Biochemist: The target is adenylate cyclase: MSKMLEIEYKSMLTEKEYDQWIQHYQLEPKDFTVQTNIYFDTPDFQLAKKNCGLRIRLLDTYAEYTLKTPEVAGRLETTDTLTMEKVDSYLNQHVLPTSGAVFQKLSELNIDPKLLIETGKLTTKRAEFKVAEGLLAIDQSFGENLHDFELELEVADATVGKIAFEQFLEAHFLPYRPAKNKIQRMIESKD

The starting minibinder is: VYDRFFSPKDFFDRFMRFLKILKRRGNGDEEVIRRVESIARRDFPDLTDADRERLEREIEALQ

The predicted pose of the binder on its target:
Amino acid sequence: MSKMLEIEYKSMLTEKEYDQWIQHYQLEPKDFTVQTNIYFDTPDFQLAKKNCGLRIRLLDTYAEYTLKTPEVAGRLETTDTLTMEKVDSYLNQHVLPTSGAVFQKLSELNIDPKLLIETGKLTTKRAEFKVAEGLLAIDQSFGENLHDFELELEVADATVGKIAFEQFLEAHFLPYRPAKNKIQRMIESKD
Amino acid sequence: VYDRFFSPKDFFDRFMRFLKILKRRGNGDEEVIRRVESIARRDFPDLTDADRERLEREIEALQ
Repeated sequence: MSKMLEIEYKSMLTEKEYDQWIQHYQLEPKDFTVQTNIYFDTPDFQLAKKNCGLRIRLLDTYAEYTLKTPEVAGRLETTDTLTMEKVDSYLNQHVLPTSGAVFQKLSELNIDPKLLIETGKLTTKRAEFKVAEGLLAIDQSFGENLHDFELELEVADATVGKIAFEQFLEAHFLPYRPAKNKIQRMIESKD
Repeated sequence: VYDRFFSPKDFFDRFMRFLKILKRRGNGDEEVIRRVESIARRDFPDLTDADRERLEREIEALQ
């Protein structure tokens, strides 16, 4: 279990720009990981209203249960590691953990985990690597009525990070295309 | 009730989907049902008669 401050900047990519990134970094299938993200909220979207996000991310041999909450700079990621056995049990029974760091943080927000339901599921093919400006991720995402491409840059310092991100985009001839969070885009795509 | 991220129709449709998931759980948790009823009264004042009937039917099925 962990709590980590995340400061990241996002821009949407066209498919052509995404392909150019793959060519530029000479990325091959082995450089990508596939992640399945299952998102949760209350029926009246209390987490979305608080600018929070809740997910279970399925990885190869385990899962991560993560709550993102807003901070003055960036977002706090609170994460519990789940065994595949436990996550399968939770998903099959349509329940969420009632212990751990995420549970404690939800309690501080007055969110009853019994009211949490799956709101969406996304599969993301991600290449992630370090660049001078921070940690770069190139994402291709698939969901119900959603298929798009995204660049994410995670930085250590918010005061330098926005300028560095803008300069990074300019240096790579990429226009800035504001990106909502993946879960928000998925929700809006069903309109 | 208008949410910054959702149209009223989208909010209603998602709430109806949530009710069906609760029904499949088979869980008669009184606190969950009470919260569901509160949301239904608060957040959907302008439903058509047909949609209001559907909503009430699904909530009753939880109990």

Structural biologist: All structures and binding effects here are computed, not measured.

Biochemist: Categorise the binder replacements p.Tyr2Trp and p.Phe6Leu: affinity-enhancing, reducing or neutral?

Structural biologist: Affinity-enhancing, by prediction, making this mutant the baseline. The starting design has no reliable placement. Now Leu6, in the binder's opening loop, rests against target Phe45 and Ile187, while Trp2 finds no lasting partner. Leucine suits that greasy patch, but either replacement could be responsible.

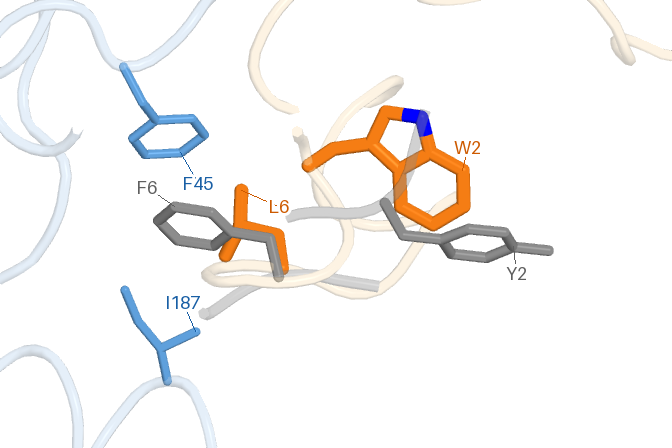
p.Phe6Leu and p.Tyr2Trp near target Phe45 and Ile187, with old side chains gray (overlaid on the new pose), new ones orange and target residues blue. Throughout, dashed lines are the polar contacts of just the one model drawn; some don't hold up in repeat predictions, and the text doesn't count them.

Biochemist: Any binding penalty from p.Phe11Gln, p.Phe15His and p.Arg35Tyr?

Structural biologist: Yes, a large predicted penalty, with no dependable pose. In the baseline, first-helix Phe11 covers target Asp44 and Phe45, and Phe15 meets target Pro43. Second-helix Arg35 salt-bridges target Asp44 and touches Leu115. Nonpolar surface and a charge disappear together.

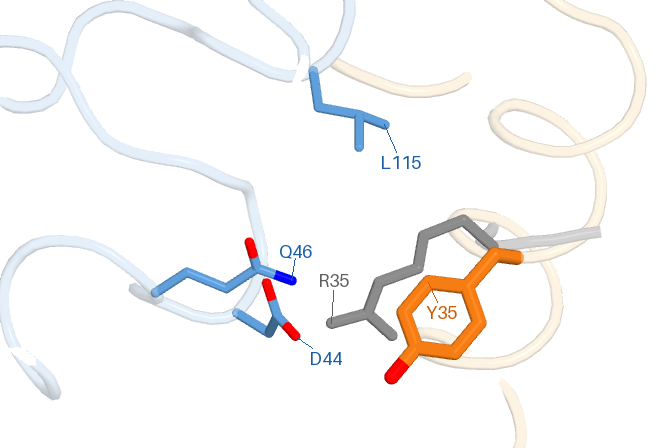
p.Arg35Tyr overlaid on the baseline pose, near target Asp44 and Leu115.

Biochemist: Your best estimate: do p.Arg14Glu, p.Arg25Tyr and p.Ile39Val strengthen, weaken or preserve binding?

Structural biologist: Weaken it greatly, by this estimate, leaving placement uncertain. First-helix Arg14 normally hydrogen-bonds to target Thr119 and the backbone of Asp41, Thr42 and Pro43, and lies against Phe45. Glutamate cannot donate such bonds. Also at stake are Arg25's bonds to the target's His94 and Lys114 backbone, and Ile39's contact with target Asp44.

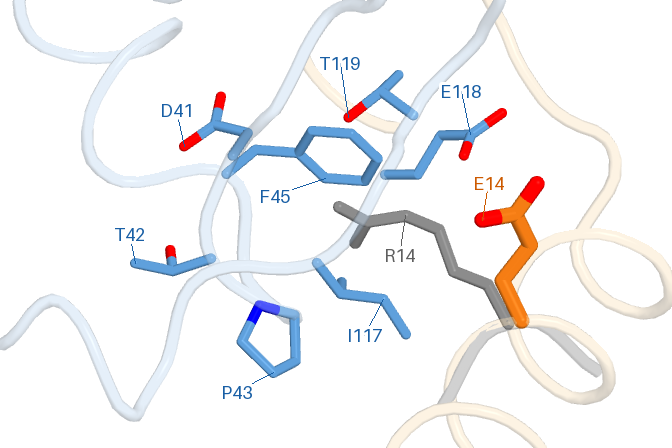
p.Arg14Glu overlaid on the baseline pose, near target Asp41, Thr42, Pro43 and Thr119.

Biochemist: After p.Phe5Leu, p.Arg24Glu and p.Arg35His, does the binder attach better?

Structural biologist: No, about as before in the model, so the baseline stays. Loop residue 5 shifts from target Ala48 to Glu188. Residue 24 loses hydrogen bonds to target Asn92 and His94. His35 keeps touching target Leu115 but lacks the Asp44 salt bridge. Those polar links seem dispensable, unless something compensates.

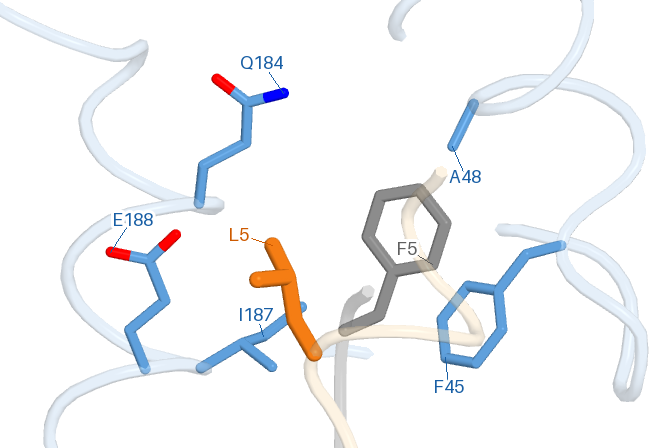
p.Phe5Leu near target Ala48 and Glu188.

Biochemist: With p.Arg14Leu and p.Arg42Ser, would it lose grip?

Structural biologist: Yes, its predicted grip loosens, and the pose becomes doubtful. Leucine cannot reproduce Arg14's hydrogen bonds. Serine removes second-helix Arg42's salt bridge to target Asp44, though also its like-charge encounter with target Lys49.

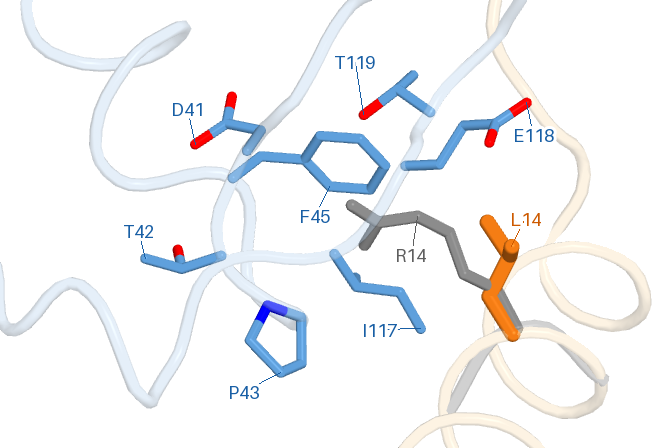
p.Arg14Leu overlaid on the baseline pose, near target Pro43, Phe45 and Thr119.

Biochemist: How would you categorise p.Asp10Pro with p.Arg14Lys?

Structural biologist: Strongly affinity-reducing, as computed, without a settled pose. Asp10 has no consistent target contact, but proline may disturb the first helix. Lysine keeps Arg14's charge yet lacks its flat, hydrogen-bonding guanidinium group. Either could matter.

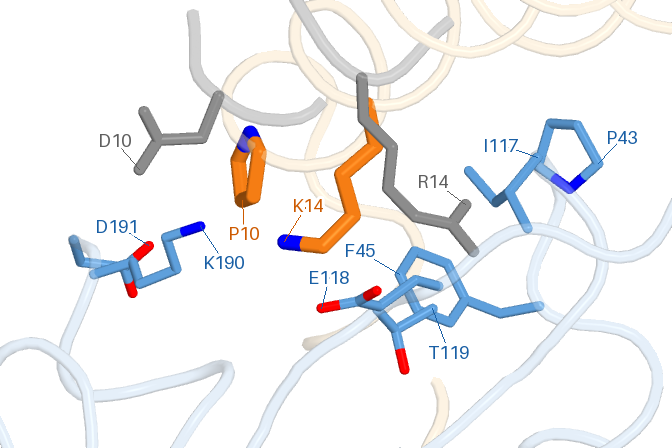
p.Arg14Lys and p.Asp10Pro near target Pro43, Phe45 and Thr119.

Biochemist: Any penalty from p.Ser7Ala, p.Phe11Ala and p.Arg35Gly?

Structural biologist: Yes, a heavy predicted one, and no clear docking. Loop residue Ser7 has no regular partner to lose. But Phe11's ring leaves target Asp44 and Phe45, and glycine strips away Arg35's contacts while possibly destabilising the second helix.

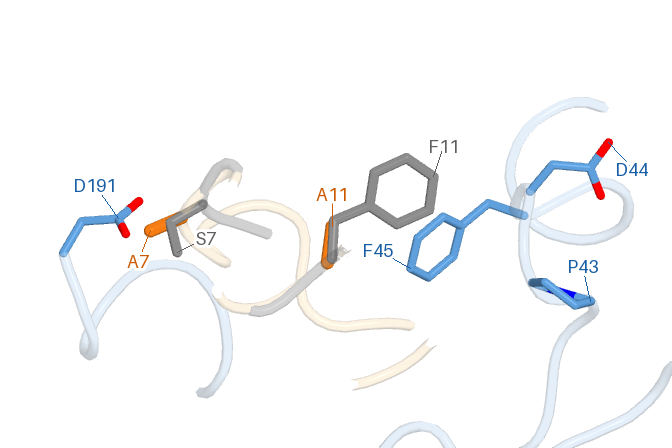
p.Phe11Ala and p.Ser7Ala overlaid on the baseline pose, near target Asp44, Phe45 and Asp191.

Biochemist: What is your estimate for p.Phe15Leu, p.Phe18Leu, p.Asp29Glu and p.Arg35His?

Structural biologist: Binding weakens sharply, by this estimate, and placement is unreliable. Both phenylalanines normally meet target Pro43, with Phe18 also reaching Leu115 and Ile117; leucines may fill that space poorly. Loop residue Asp29 salt-bridges target Lys114, a pairing glutamate could shift. His35 appeared in the neutral mutant, so I suspect the others more.

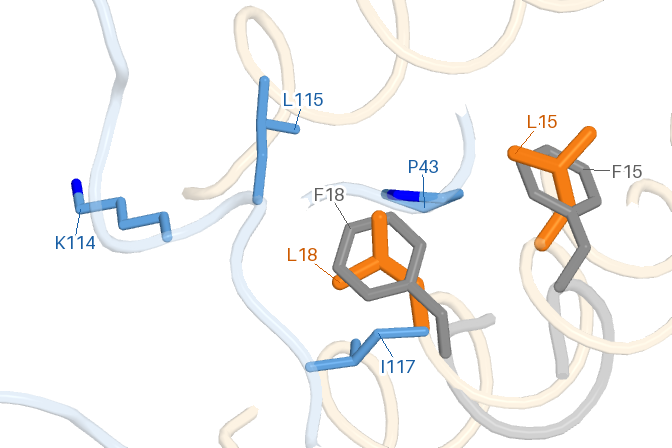
p.Phe18Leu and p.Phe15Leu near target Pro43, Leu115 and Ile117.

Biochemist: Does it attach better after p.Arg25Lys alone?

Structural biologist: No, much less well in the prediction, with no trustworthy pose. From the first helix, Arg25 bonds to the backbone of target His94 and Lys114. Lysine's shorter reach may not span both, and this baseline seems to depend on that link.

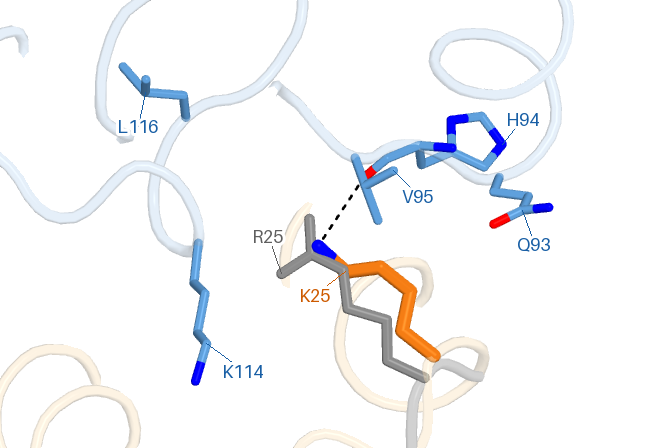
p.Arg25Lys near target His94 and Lys114.

Biochemist: Would p.Leu22His, p.Arg24Glu and p.Arg42Ala cost it grip?

Structural biologist: Yes, the modelled grip loosens greatly and the pose is unresolved. First-helix Leu22 only grazes target Lys114, and Glu24 was tolerated earlier. Losing Arg42's salt bridge to target Asp44 is a plausible cause, though not isolated.

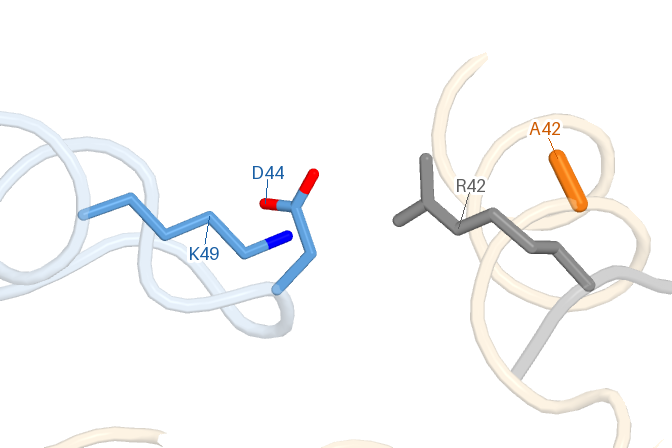
p.Arg42Ala near target Asp44 and Lys49.

Biochemist: Which category fits p.Val32His?

Structural biologist: Strongly affinity-reducing, by prediction, with no credible placement. Val32, in the second helix, nestles against target Lys114. A larger, polar ring probably fits that spot badly.

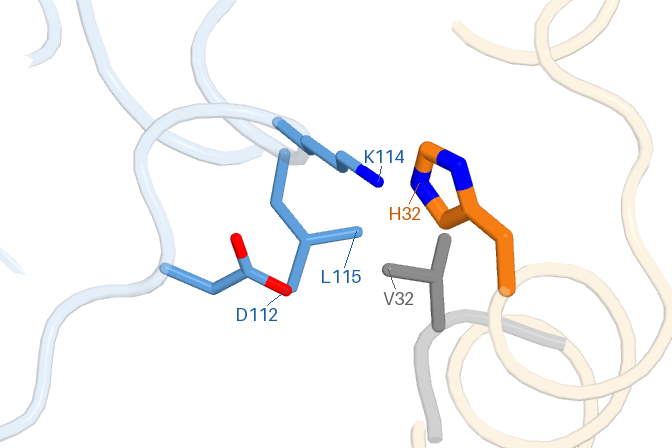
p.Val32His near target Lys114 and Leu115.

Biochemist: Any penalty from p.Arg14Phe?

Structural biologist: None; it's a predicted bonus, and the new baseline. Arginine's hydrogen bonds go, but the ring lies against target Pro43, Phe45, Ile117 and Thr119. Elsewhere, binder Phe5 gains a backbone hydrogen bond to target Gln184, and Arg25 settles against target His94. This site apparently favors a broad, flat group, which leucine and lysine lack.

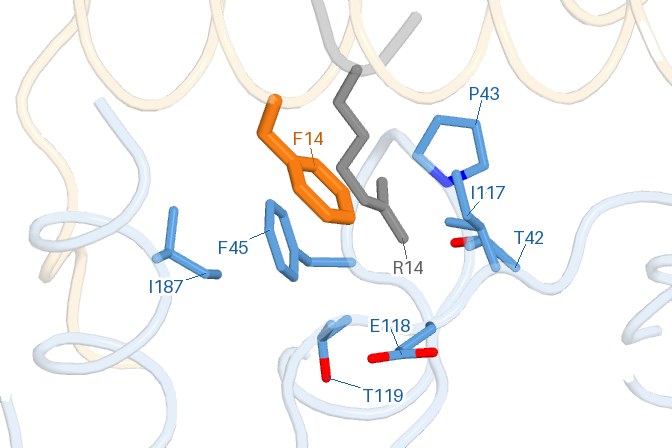
p.Arg14Phe near target Pro43, Phe45, Ile117 and Thr119.

Biochemist: Do p.Lys9Ser and p.Phe11Gln strengthen, weaken or preserve binding?

Structural biologist: Strengthen, by this estimate, and both carry forward. First-helix Lys9 gives up a salt bridge to target Asp191, Phe11 gives up target Asp44 and Phe45, and neither newcomer makes lasting contact. The contacts don't explain the gain, but Phe11 is evidently dispensable in this background.

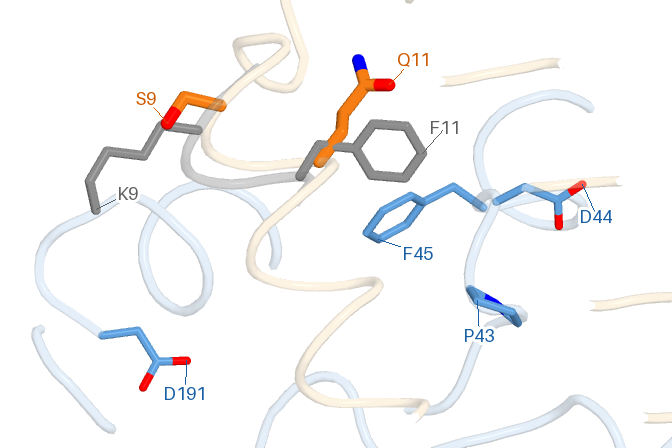
p.Phe11Gln and p.Lys9Ser near target Asp44, Phe45 and Asp191.

Biochemist: Does it attach better after p.Asp10Ala, p.Leu22Gln and p.Arg25Lys?

Structural biologist: Yes, better in the model, so this becomes the baseline. Asp10 had come to sit against target Glu188, and alanine may relieve repulsion there. Gln22 newly brushes target Lys114. Lys25 keeps the backbone bond to target His94 but not Lys114. Binder Ser7 gains a backbone bond to target Glu188, and Val32 reaches target Leu115. Lysine's earlier cost therefore seems to depend on context.

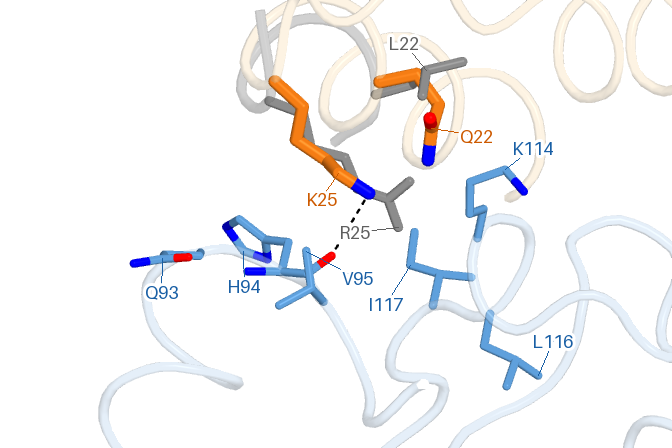
p.Arg25Lys and p.Leu22Gln near target His94 and Lys114.

Biochemist: Would it lose grip with p.Val1Ser, p.Trp2Tyr, p.Gln11Arg and p.Ile21Val?

Structural biologist: No, its predicted grip tightens, and all four join the baseline. Ser1, unlike the unengaged valine, forms a backbone-to-backbone bond with target Ala48. Trp2 had settled against target Phe45 and Lys49; tyrosine hydrogen-bonds to target Asp41 and tucks among Phe45, Ala48, Asn181, Ile183 and Gln184. Binder Asp3 gains contacts as Phe5 sheds some. Arg11 skims target Phe45, and Val21 retains isoleucine's contacts with target His94 and Ile117. The reseated loop plausibly helps, though no replacement is isolated.

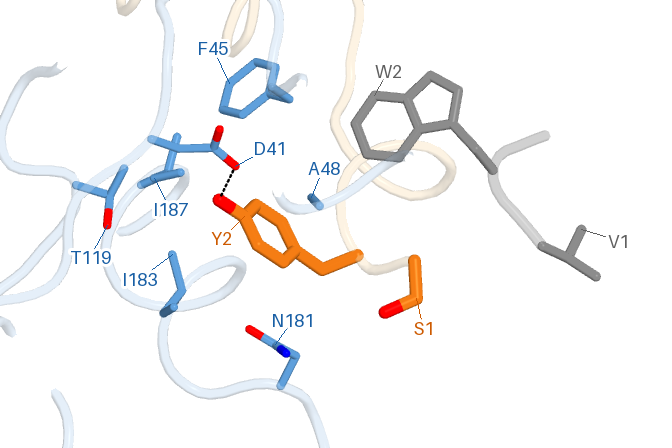
p.Trp2Tyr and p.Val1Ser near target Asp41, Phe45 and Ala48, with the old binder overlaid on the new pose.

Biochemist: How do you categorise p.Phe5Met with p.Phe18Val?

Structural biologist: Strongly affinity-reducing, as computed. Met5 loses the backbone bond to target Gln184 and just grazes Glu188. Val18 keeps target Pro43 and Ile117 but misses Leu115, probably being too short. Binder Tyr2 also loses its bond to target Asp41, and a new bond from Ser7 to target Asp191 doesn't make up the loss.

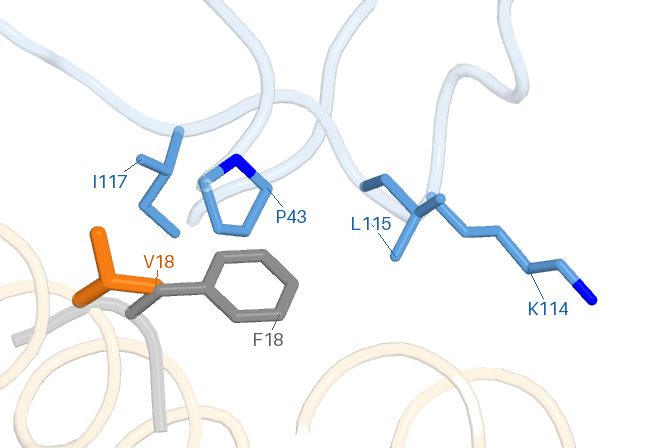
p.Phe18Val near target Pro43, Leu115 and Ile117.

Biochemist: Any penalty from p.Leu6Asn and p.Phe14Gln?

Structural biologist: Yes, a large predicted penalty. Leu6 lies among target Phe45, Gln184, Ile187 and Glu188, whereas asparagine makes no lasting contact. Gln14 hydrogen-bonds to target Thr119 and the Thr42 backbone but loses Ile117. Binder Tyr2 also slips from target Asp41, Phe45 and Ala48. New hydrogen bonds seem a poor trade for nonpolar burial here.

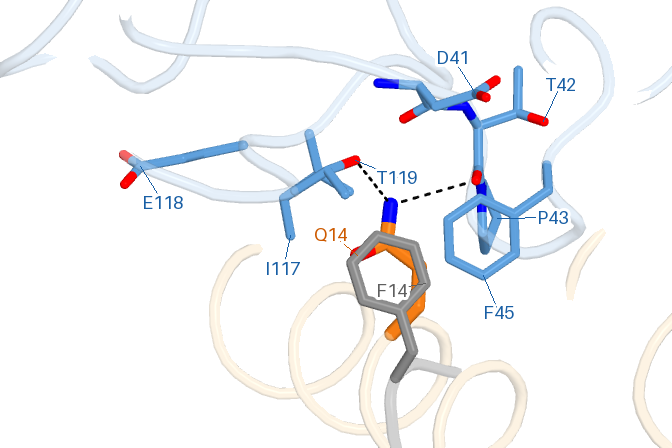
p.Phe14Gln near target Thr42, Ile117 and Thr119.

Biochemist: Which design is best overall?

Structural biologist: The baseline reached with p.Val1Ser, p.Trp2Tyr, p.Gln11Arg and p.Ile21Val. Its predicted binding is far better than the starting design's, with a confidently modelled interface: SYDRFLSPSARFDFFMRFLKVQKRKGNGDEEVIRRVESIARRDFPDLTDADRERLEREIEALQ

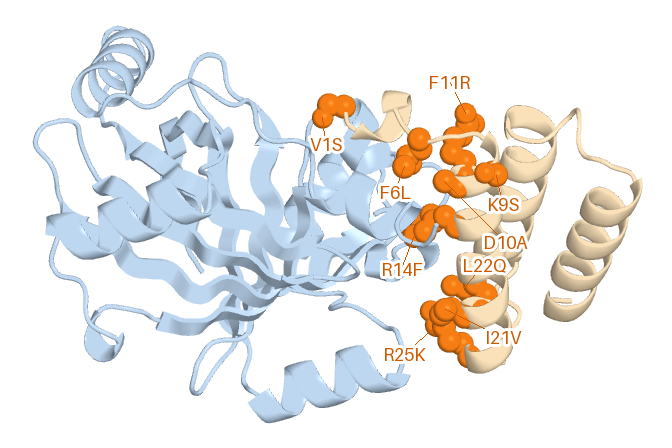
The final complex, with the target pale blue, the binder pale orange and side chains differing from the start as orange spheres.

Biochemist: What does this target want from a binder?

Structural biologist: The predictions favor nonpolar coverage of target Pro43, Phe45, Leu115 and Ile117 by binder phenylalanines at 14, 15 and 18, with the clearest evidence for 14. In the opening loop, they favor leucine at 6 against target Phe45 and Ile187, and tyrosine at 2, whose hydroxyl reaches target Asp41. The loop's backbone bonds to target Ala48, Gln184 and Glu188.

Further along, they favor a compact nonpolar residue at binder position 32 beside target Lys114, and a long hydrogen-bond donor at 25 for the target's His94 backbone, with lysine acceptable only in the later background. Binder Arg35 and Arg42 pair with target Asp44, though Arg35 can be spared in one mutant.

They argue against histidine at binder position 32 and, less firmly because replacements came together, against shrinking Phe18, removing Arg42, putting proline in the first helix, or placing small polar side chains at 6 and 14.